# Side-chain swaps in a minibinder against the protease Prp

The target is the ribosomal processing cysteine protease Prp from Eubacteriales.

Target sequence: MTKVVFRRDAEGMVSSVDILGHAGYADEGEDIVCAAITSAVQLAHIMLNDMMGLVFDTVVEQEGAHIAMDFSDDVREAAQNVLEALQMHYREMQENYPEFIQVTEV

Starting binder sequence: HPLSPEERRRLIRFFRRLFRLLFRFLRAYNPDGDEDDLRALFRAFAKSPAGREFMEAFGMDDEEFERLFLEDA

Structure prediction before any mutation:
């Protein structure tokens, strides 16, 4: 199961996204649900960094299956539309694949 | 557990929806941008390891992958 965690600050803005673990839908290399999860966060990262020019902390750990993005105060507001869209996308995936992806907000 | 054609289409549809929504945000963020910005986002994703893994996992060639991102459907 992949866990996707969205953290919000005191003002309700998304401050970080953590993606942890493998979906377990199929074997590695053939896990289309896992590929869809990874593709969405990578697209969001490209949008935020390459297209919008925002600089933020990123973690990618292949062995631990951990991807994270952390947004400091200076870039957080500019990232919100993209992060909300990513959250909506993952919630839709969870509705269809509840055994393989879980979306949590803290 | 192989993916049925219906499940493949569903996941592709979800991803296309996300991609199109991000295009709308990019256009709002840079109102002087146009087709070049859309193609830049597509190319950056297509070159990435995640973009290549997406094509492999969904069994797409480059032509089908480009059509997924650039056509209204």

All structures and binding outcomes here are computed predictions, not measurements.

Trial 1. The starting binder receives L21→Y/A40→Q/L41→Y. Its L21, in helix 1, rests on target A85; in helix 2, its A40 touches target M51 and its L41 covers target L43, M47 and M51. Incorporating these swaps is predicted to reduce affinity sharply. Y21 only grazes target M88, Q40 finds no lasting partner, and Y41 lies against target D50 and M51, away from L43 and M47. Lost hydrophobic contact is a plausible cause, though no swap is tested alone.

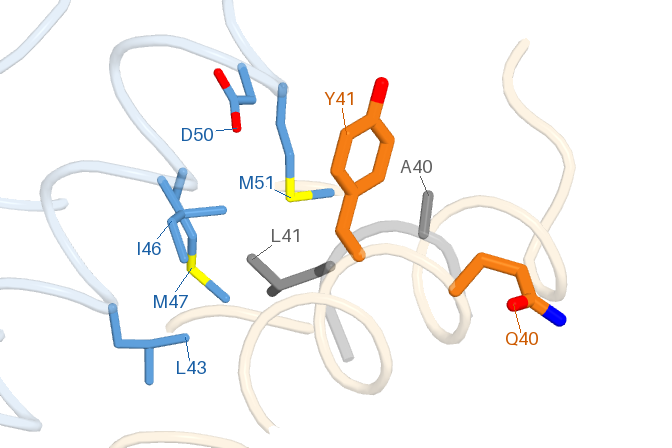
L41→Y and A40→Q, with old side chains in gray, new ones in orange, and target residues including L43, M47, D50 and M51 in blue. Here and below, any dashes link polar atoms that lie close in one sampled model; the text goes by what most predictions agree on, which may be fewer bonds.

Trial 2. F15→Y/F54→L alters two binder rings that touch target S39, with F15 also reaching target L43. If the pair is applied to the starting binder, predicted binding goes down steeply. Y15 hydrogen-bonds to target S39 and the backbone of A36 and A40, while L54 meets target A36 and S39. New hydrogen bonds need not be a net gain: they may fail to repay the cost of stripping water from a hydroxyl.

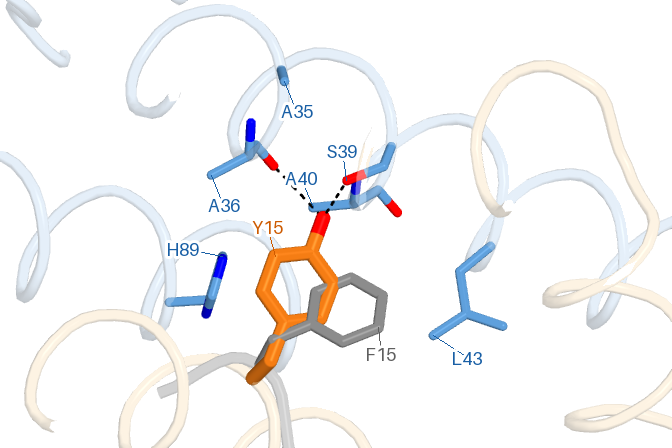
F15→Y beside target A36, S39, A40 and H89.

Trial 3. F15→Q/P49→W replaces the same ring on target S39 and L43, along with a helix 3 proline that has no regular target contact. The mutant shows enhanced binding in the prediction and becomes the best design so far. Q15 stays against target S39, and W49 reaches target T38. A flexible amide may suit the serine's polar surroundings better than a ring does, but the tryptophan could equally be responsible.

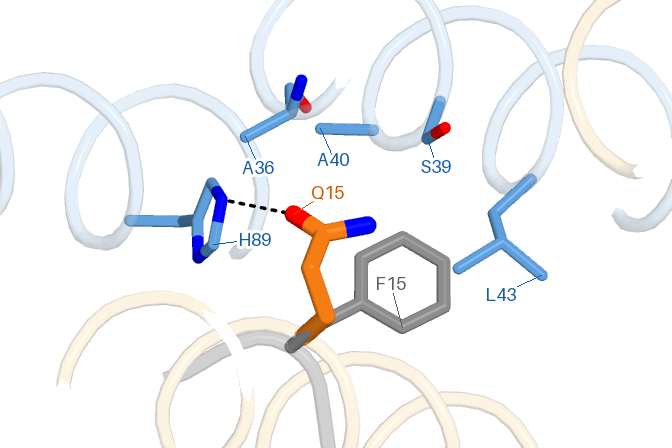
F15→Q beside target S39, A40 and L43.

Trial 4. R10→F/L18→M changes helix 1, where binder R10 lies on target N96 and Y97, and binder L18 sits among target A40, A85 and H89. If these swaps are made, predicted binding is far poorer than for the best design so far. F10 keeps both neighbors, whereas M18 holds target H89 but exchanges A40 and A85 for L86. Methionine may fit the space beside the alanines less well, and phenylalanine offers the target asparagine no polar partner.

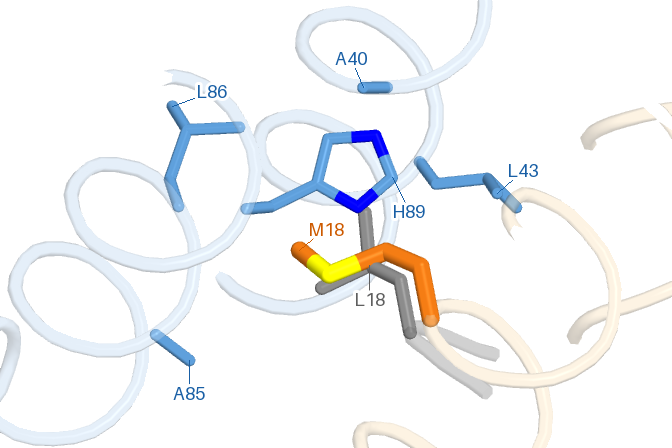
L18→M among target A40, A85, L86 and H89.

Trial 5. In H1→F/F14→K, binder H1 only skims target E99 and F100, while binder F14 lies across target E92, M93 and N96. Incorporating the pair is expected to reduce affinity. F1 remains peripheral, and K14 forms a salt bridge with target E92 but gives up the ring's packing. An exposed charge pair competes with water, so it is probably a poor trade for a broad aromatic surface.

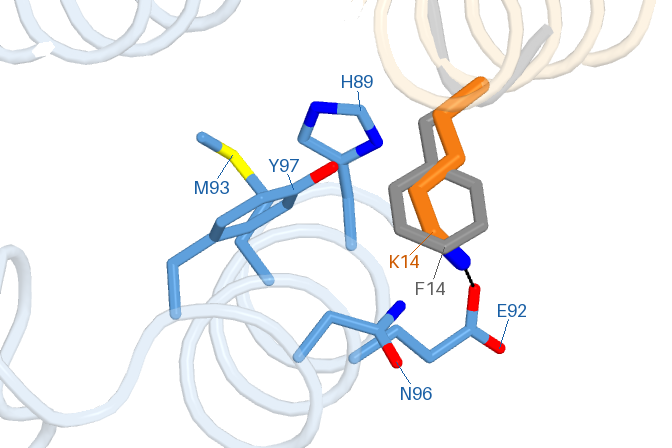
F14→K near target E92, M93 and N96.

Trial 6. The swaps are L41→F/E56→K. In the best design so far, binder L41 only brushes target I46, M47 and M51, and binder E56 has no consistent contact. With both applied, predicted binding goes up, and they are carried forward. F41 settles against target L43, I46, M47 and M51, while K56 stays unengaged. The contacts suggest that the larger ring fills a hydrophobic gap, without the hydroxyl that tyrosine brought in trial 1, although an effect of the charge reversal cannot be excluded.

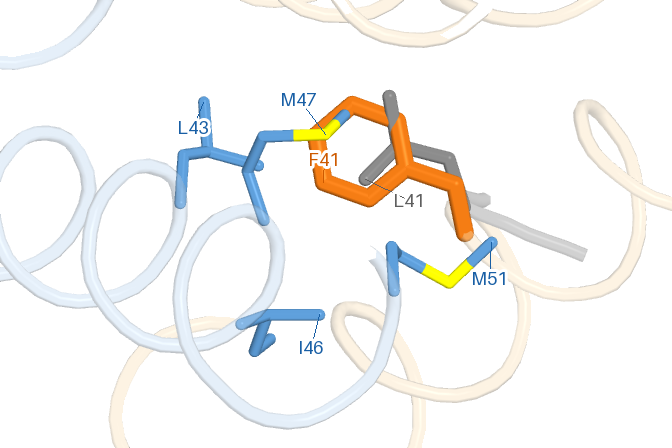
L41→F facing target L43, I46, M47 and M51.

Trial 7. R8→L/L18→F replaces binder R8, which leans on target I32, and binder L18, now touching target A40, L43, A85 and H89. The mutant's modelled binding is roughly preserved, and the swaps are not adopted. L8 still meets target I32, and F18 keeps the leucine's partners while adding target L86. The site apparently has room for a nonpolar ring, with no clear benefit in this pairing.

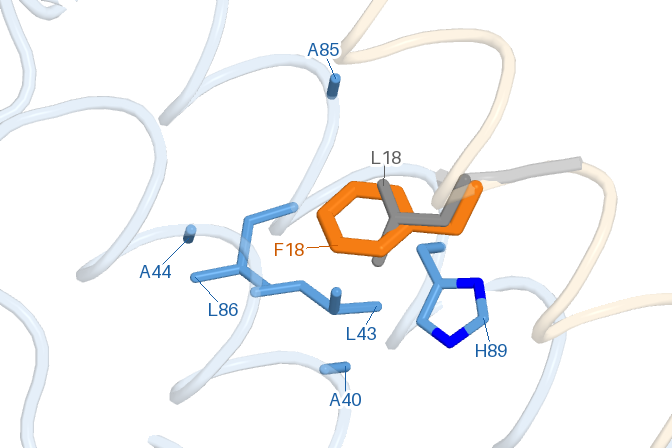
L18→F among target A40, L43, A85, L86 and H89.

Trial 8. F25→V/A50→L shrinks one binder side chain and enlarges another. F25 covers target N81 and V82; A50 sits against target T38 and Q42, with a backbone hydrogen bond to S39. If both swaps are made, binding is expected to be much poorer. The binder cannot be placed reliably, so there are no new contacts to interpret. Leucine may crowd the close approach of helix 3, and valine may be too short to replace the ring.

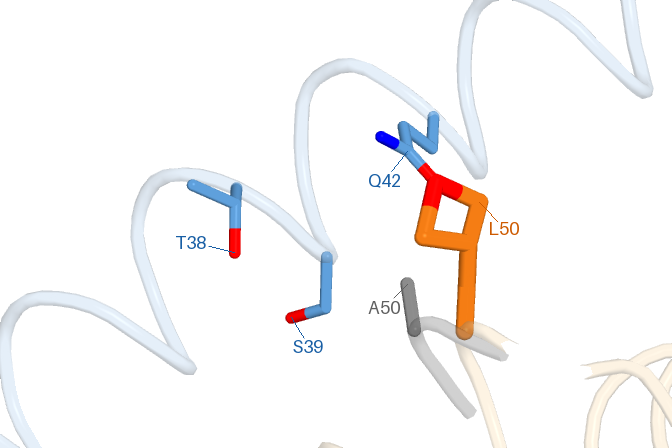
A50→L beside target T38, S39 and Q42.

Trial 9. P2→S/Q15→F changes a binder proline that skims target E28 and G29, and restores the original ring at position 15. Here Q15 touches target S39 and L43 and hydrogen-bonds to the S39 backbone. Incorporating these swaps lowers predicted affinity. S2 meets target E28; F15 retains the glutamine's neighbors but cannot form its hydrogen bond, and binder L18 and L22 lose target L43 and M47, respectively. Together with trial 3, this suggests a preference for glutamine, though neither trial isolates it.

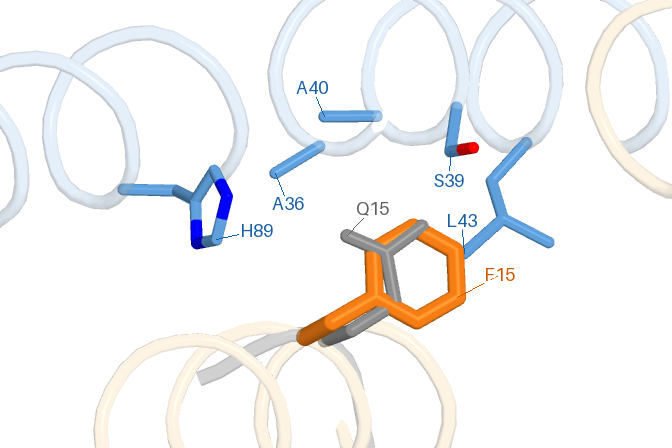
Q15→F near target A36, S39 and L43.

Trial 10. F14→R/L18→Y/F45→S alters three hydrophobic binder residues: F14 on target E92, M93 and N96, L18 between target A40 and H89, and F45 across target S39, Q42, L43 and I46. If they are applied, computed binding goes down greatly. R14 pairs with target E92, which loses its salt bridge to binder R17. Y18 hydrogen-bonds to the target A40 backbone, and S45 scarcely reaches the target. The new polar contacts probably cannot compensate for two lost rings.

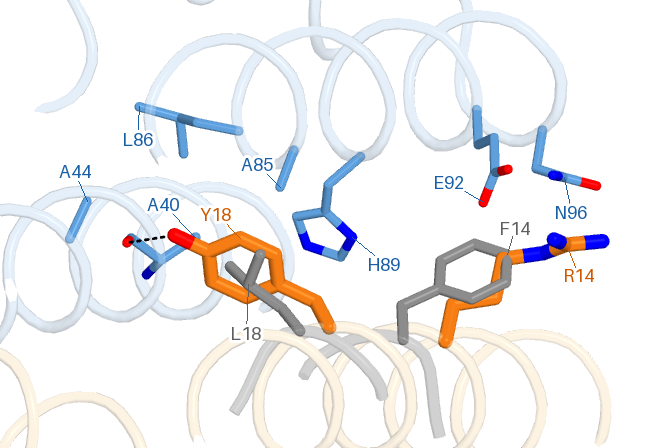
L18→Y and F14→R with target A40, H89, E92 and N96.

Trial 11. H1→F/Q15→L/L26→V changes the binder's loosely engaged first residue, its glutamine at target S39, and its leucine on target M47 and M51. This mutant's predicted binding is greatly diminished, and no dependable bound arrangement emerges. Leucine lacks the glutamine's hydrogen-bonding group, while valine is shorter than leucine and less favorable in a helix. Either could matter, but both explanations are conjecture.

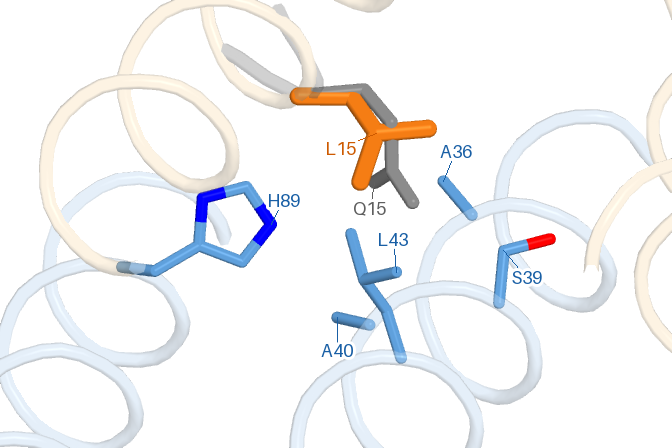
Q15→L beside target S39, A40 and L43.

Trial 12. R8→F/R10→M removes two binder arginines: R8 touches target I32, and R10 lies on target N96 and Y97, hydrogen-bonding to N96. If these swaps are made, modelled binding is far poorer. F8 loses regular contact, and M10 touches only target N96, without the hydrogen bond. As in trial 4, a nonpolar residue at position 10 accompanies a large loss, hinting that arginine's long stem and polar tip are both useful.

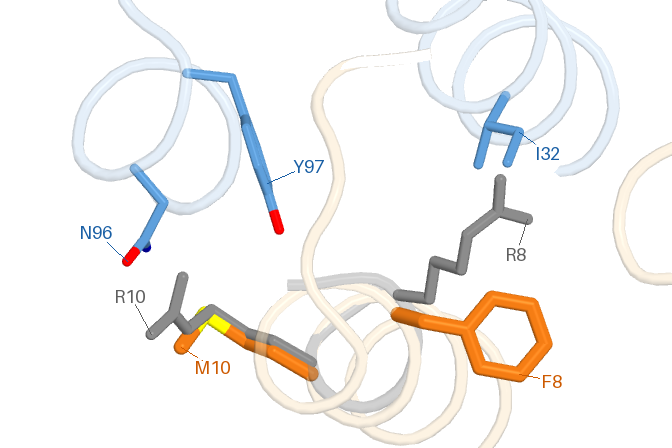
R10→M and R8→F with target I32, N96 and Y97.

Trial 13. R10→E/L22→D/Y29→K spans helix 1, from binder R10 at target N96 and Y97, through binder L22 on target L43, M47 and V82, to binder Y29 on target M52. Incorporating the three is predicted to cut affinity severely. The complex is too uncertain to yield contacts. Aspartate at position 22 is a natural suspect, since burying a charge among hydrocarbon and methionine side chains is costly, but the other swaps may contribute.

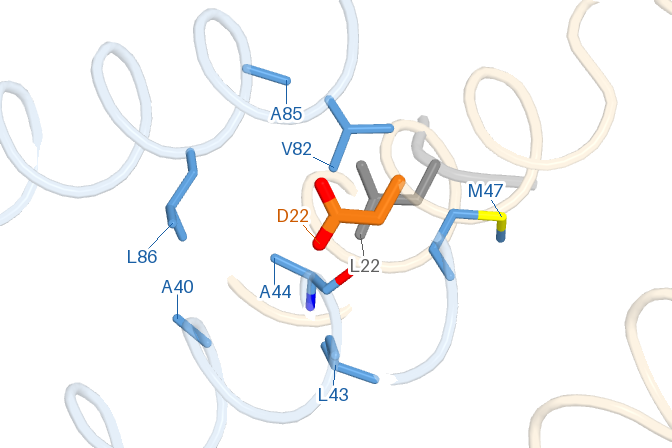
L22→D, overlaid on the earlier design's pose, among target L43, M47 and V82.

Trial 14. L11→E/A57→G replaces binder L11, nestled against target V33, A36 and Y97, and binder A57, which touches target I32. With the pair applied, expected binding goes down steeply, and the binder's placement becomes unreliable. Glutamate plausibly puts a charge in a largely nonpolar site, while glycine removes a contacting methyl group and may loosen helix 3.

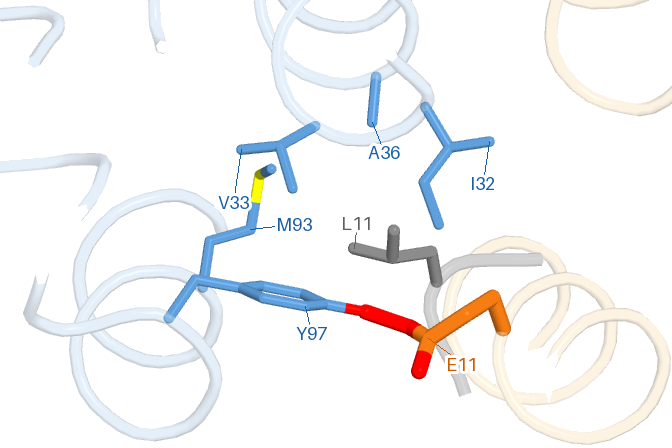
L11→E near target V33, A36 and Y97.

Trial 15. The swaps are L21→I/D37→K/A50→S. Binder L21 rests on target A85, binder D37 grazes target M51, and binder A50 fits against target T38 and Q42. The mutant's computed binding is diminished. I21 now only brushes target A85, and K37 remains marginal. S50 keeps the backbone hydrogen bond to target S39 and the Q42 contact but loses T38. Small packing losses at positions 21 and 50 may add up.

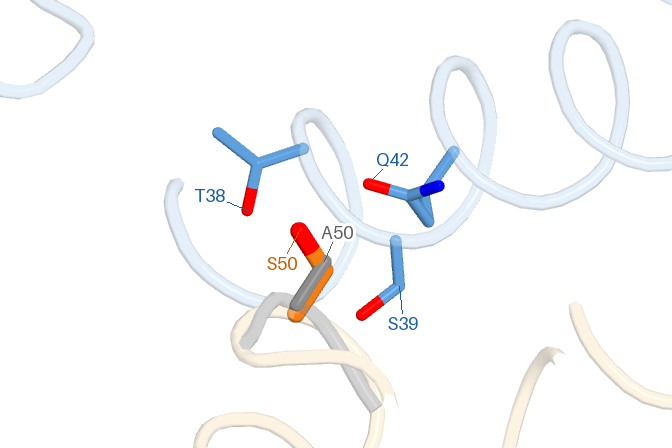
A50→S beside target T38, S39 and Q42.

Trial 16. F25→L/Y29→W/A73→S changes binder F25 on target N81 and V82, binder Y29 on target M52, and the binder's last residue, which has no stable partner. If these swaps are made, binding is predicted to be better, and all three are kept. L25 retains both contacts, W29 spans target M52 and A78, and S73 stays off the interface. The broader tryptophan ring may extend hydrophobic coverage, though its share cannot be separated from the others.

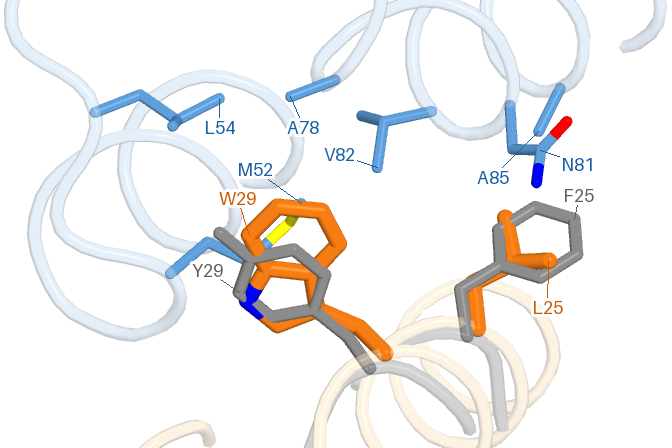
F25→L and Y29→W with target M52, A78, N81 and V82.

The best design overall comes from trial 16 and carries F15→Q/F25→L/Y29→W/L41→F/P49→W/E56→K/A73→S. It is predicted to bind far better than the starting binder, with a confidently modelled interface.

Final binder sequence: HPLSPEERRRLIRFQRRLFRLLFRLLRAWNPDGDEDDLRAFFRAFAKSWAGREFMKAFGMDDEEFERLFLEDS

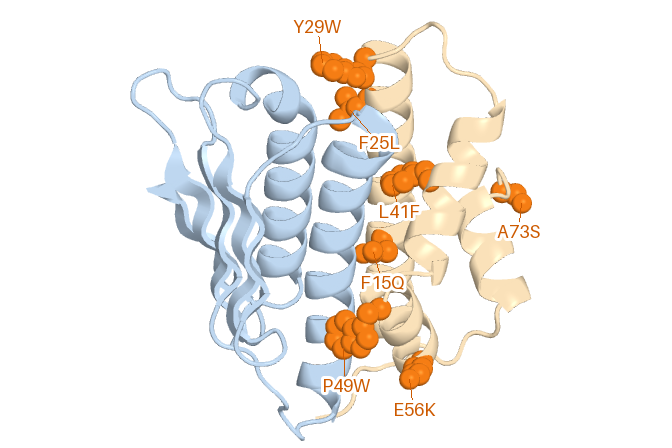
The final complex, with the target in pale blue, the binder in pale orange, and side chains that differ from the start as orange spheres.

The predictions favor a long hydrophobic face on binder helix 1: L11 against target V33 and Y97, F14 over target E92, M93 and N96, and L18, L22 and L26 along the patch formed by target L43, M47 and M51. Binder L21, L25 and W29 continue that face across target A85, V82, A78 and M52. On helix 2, they favor phenylalanines at positions 41 and 45, both covering target L43 and I46, and on helix 3 a small alanine at position 50, close to target T38 and Q42.

The favored polar residues are binder R10, which hydrogen-bonds to target N96, and binder R17, never swapped, which pairs with target E92. Designs with glutamine at position 15 fare best, although neither Q15 nor W49 is a regular contact in the final complex, so contacts do not fully explain that gain.

Because the swaps always come in groups, lessons about single positions remain inferences. The predictions weigh against charges at binder positions 11, 14 and 22, short side chains at 25, 26 and 45, nonpolar replacements at 10, and enlargement at 50. They also disfavor designs with tyrosine at 15, 18 or 41, even where it adds a hydrogen bond.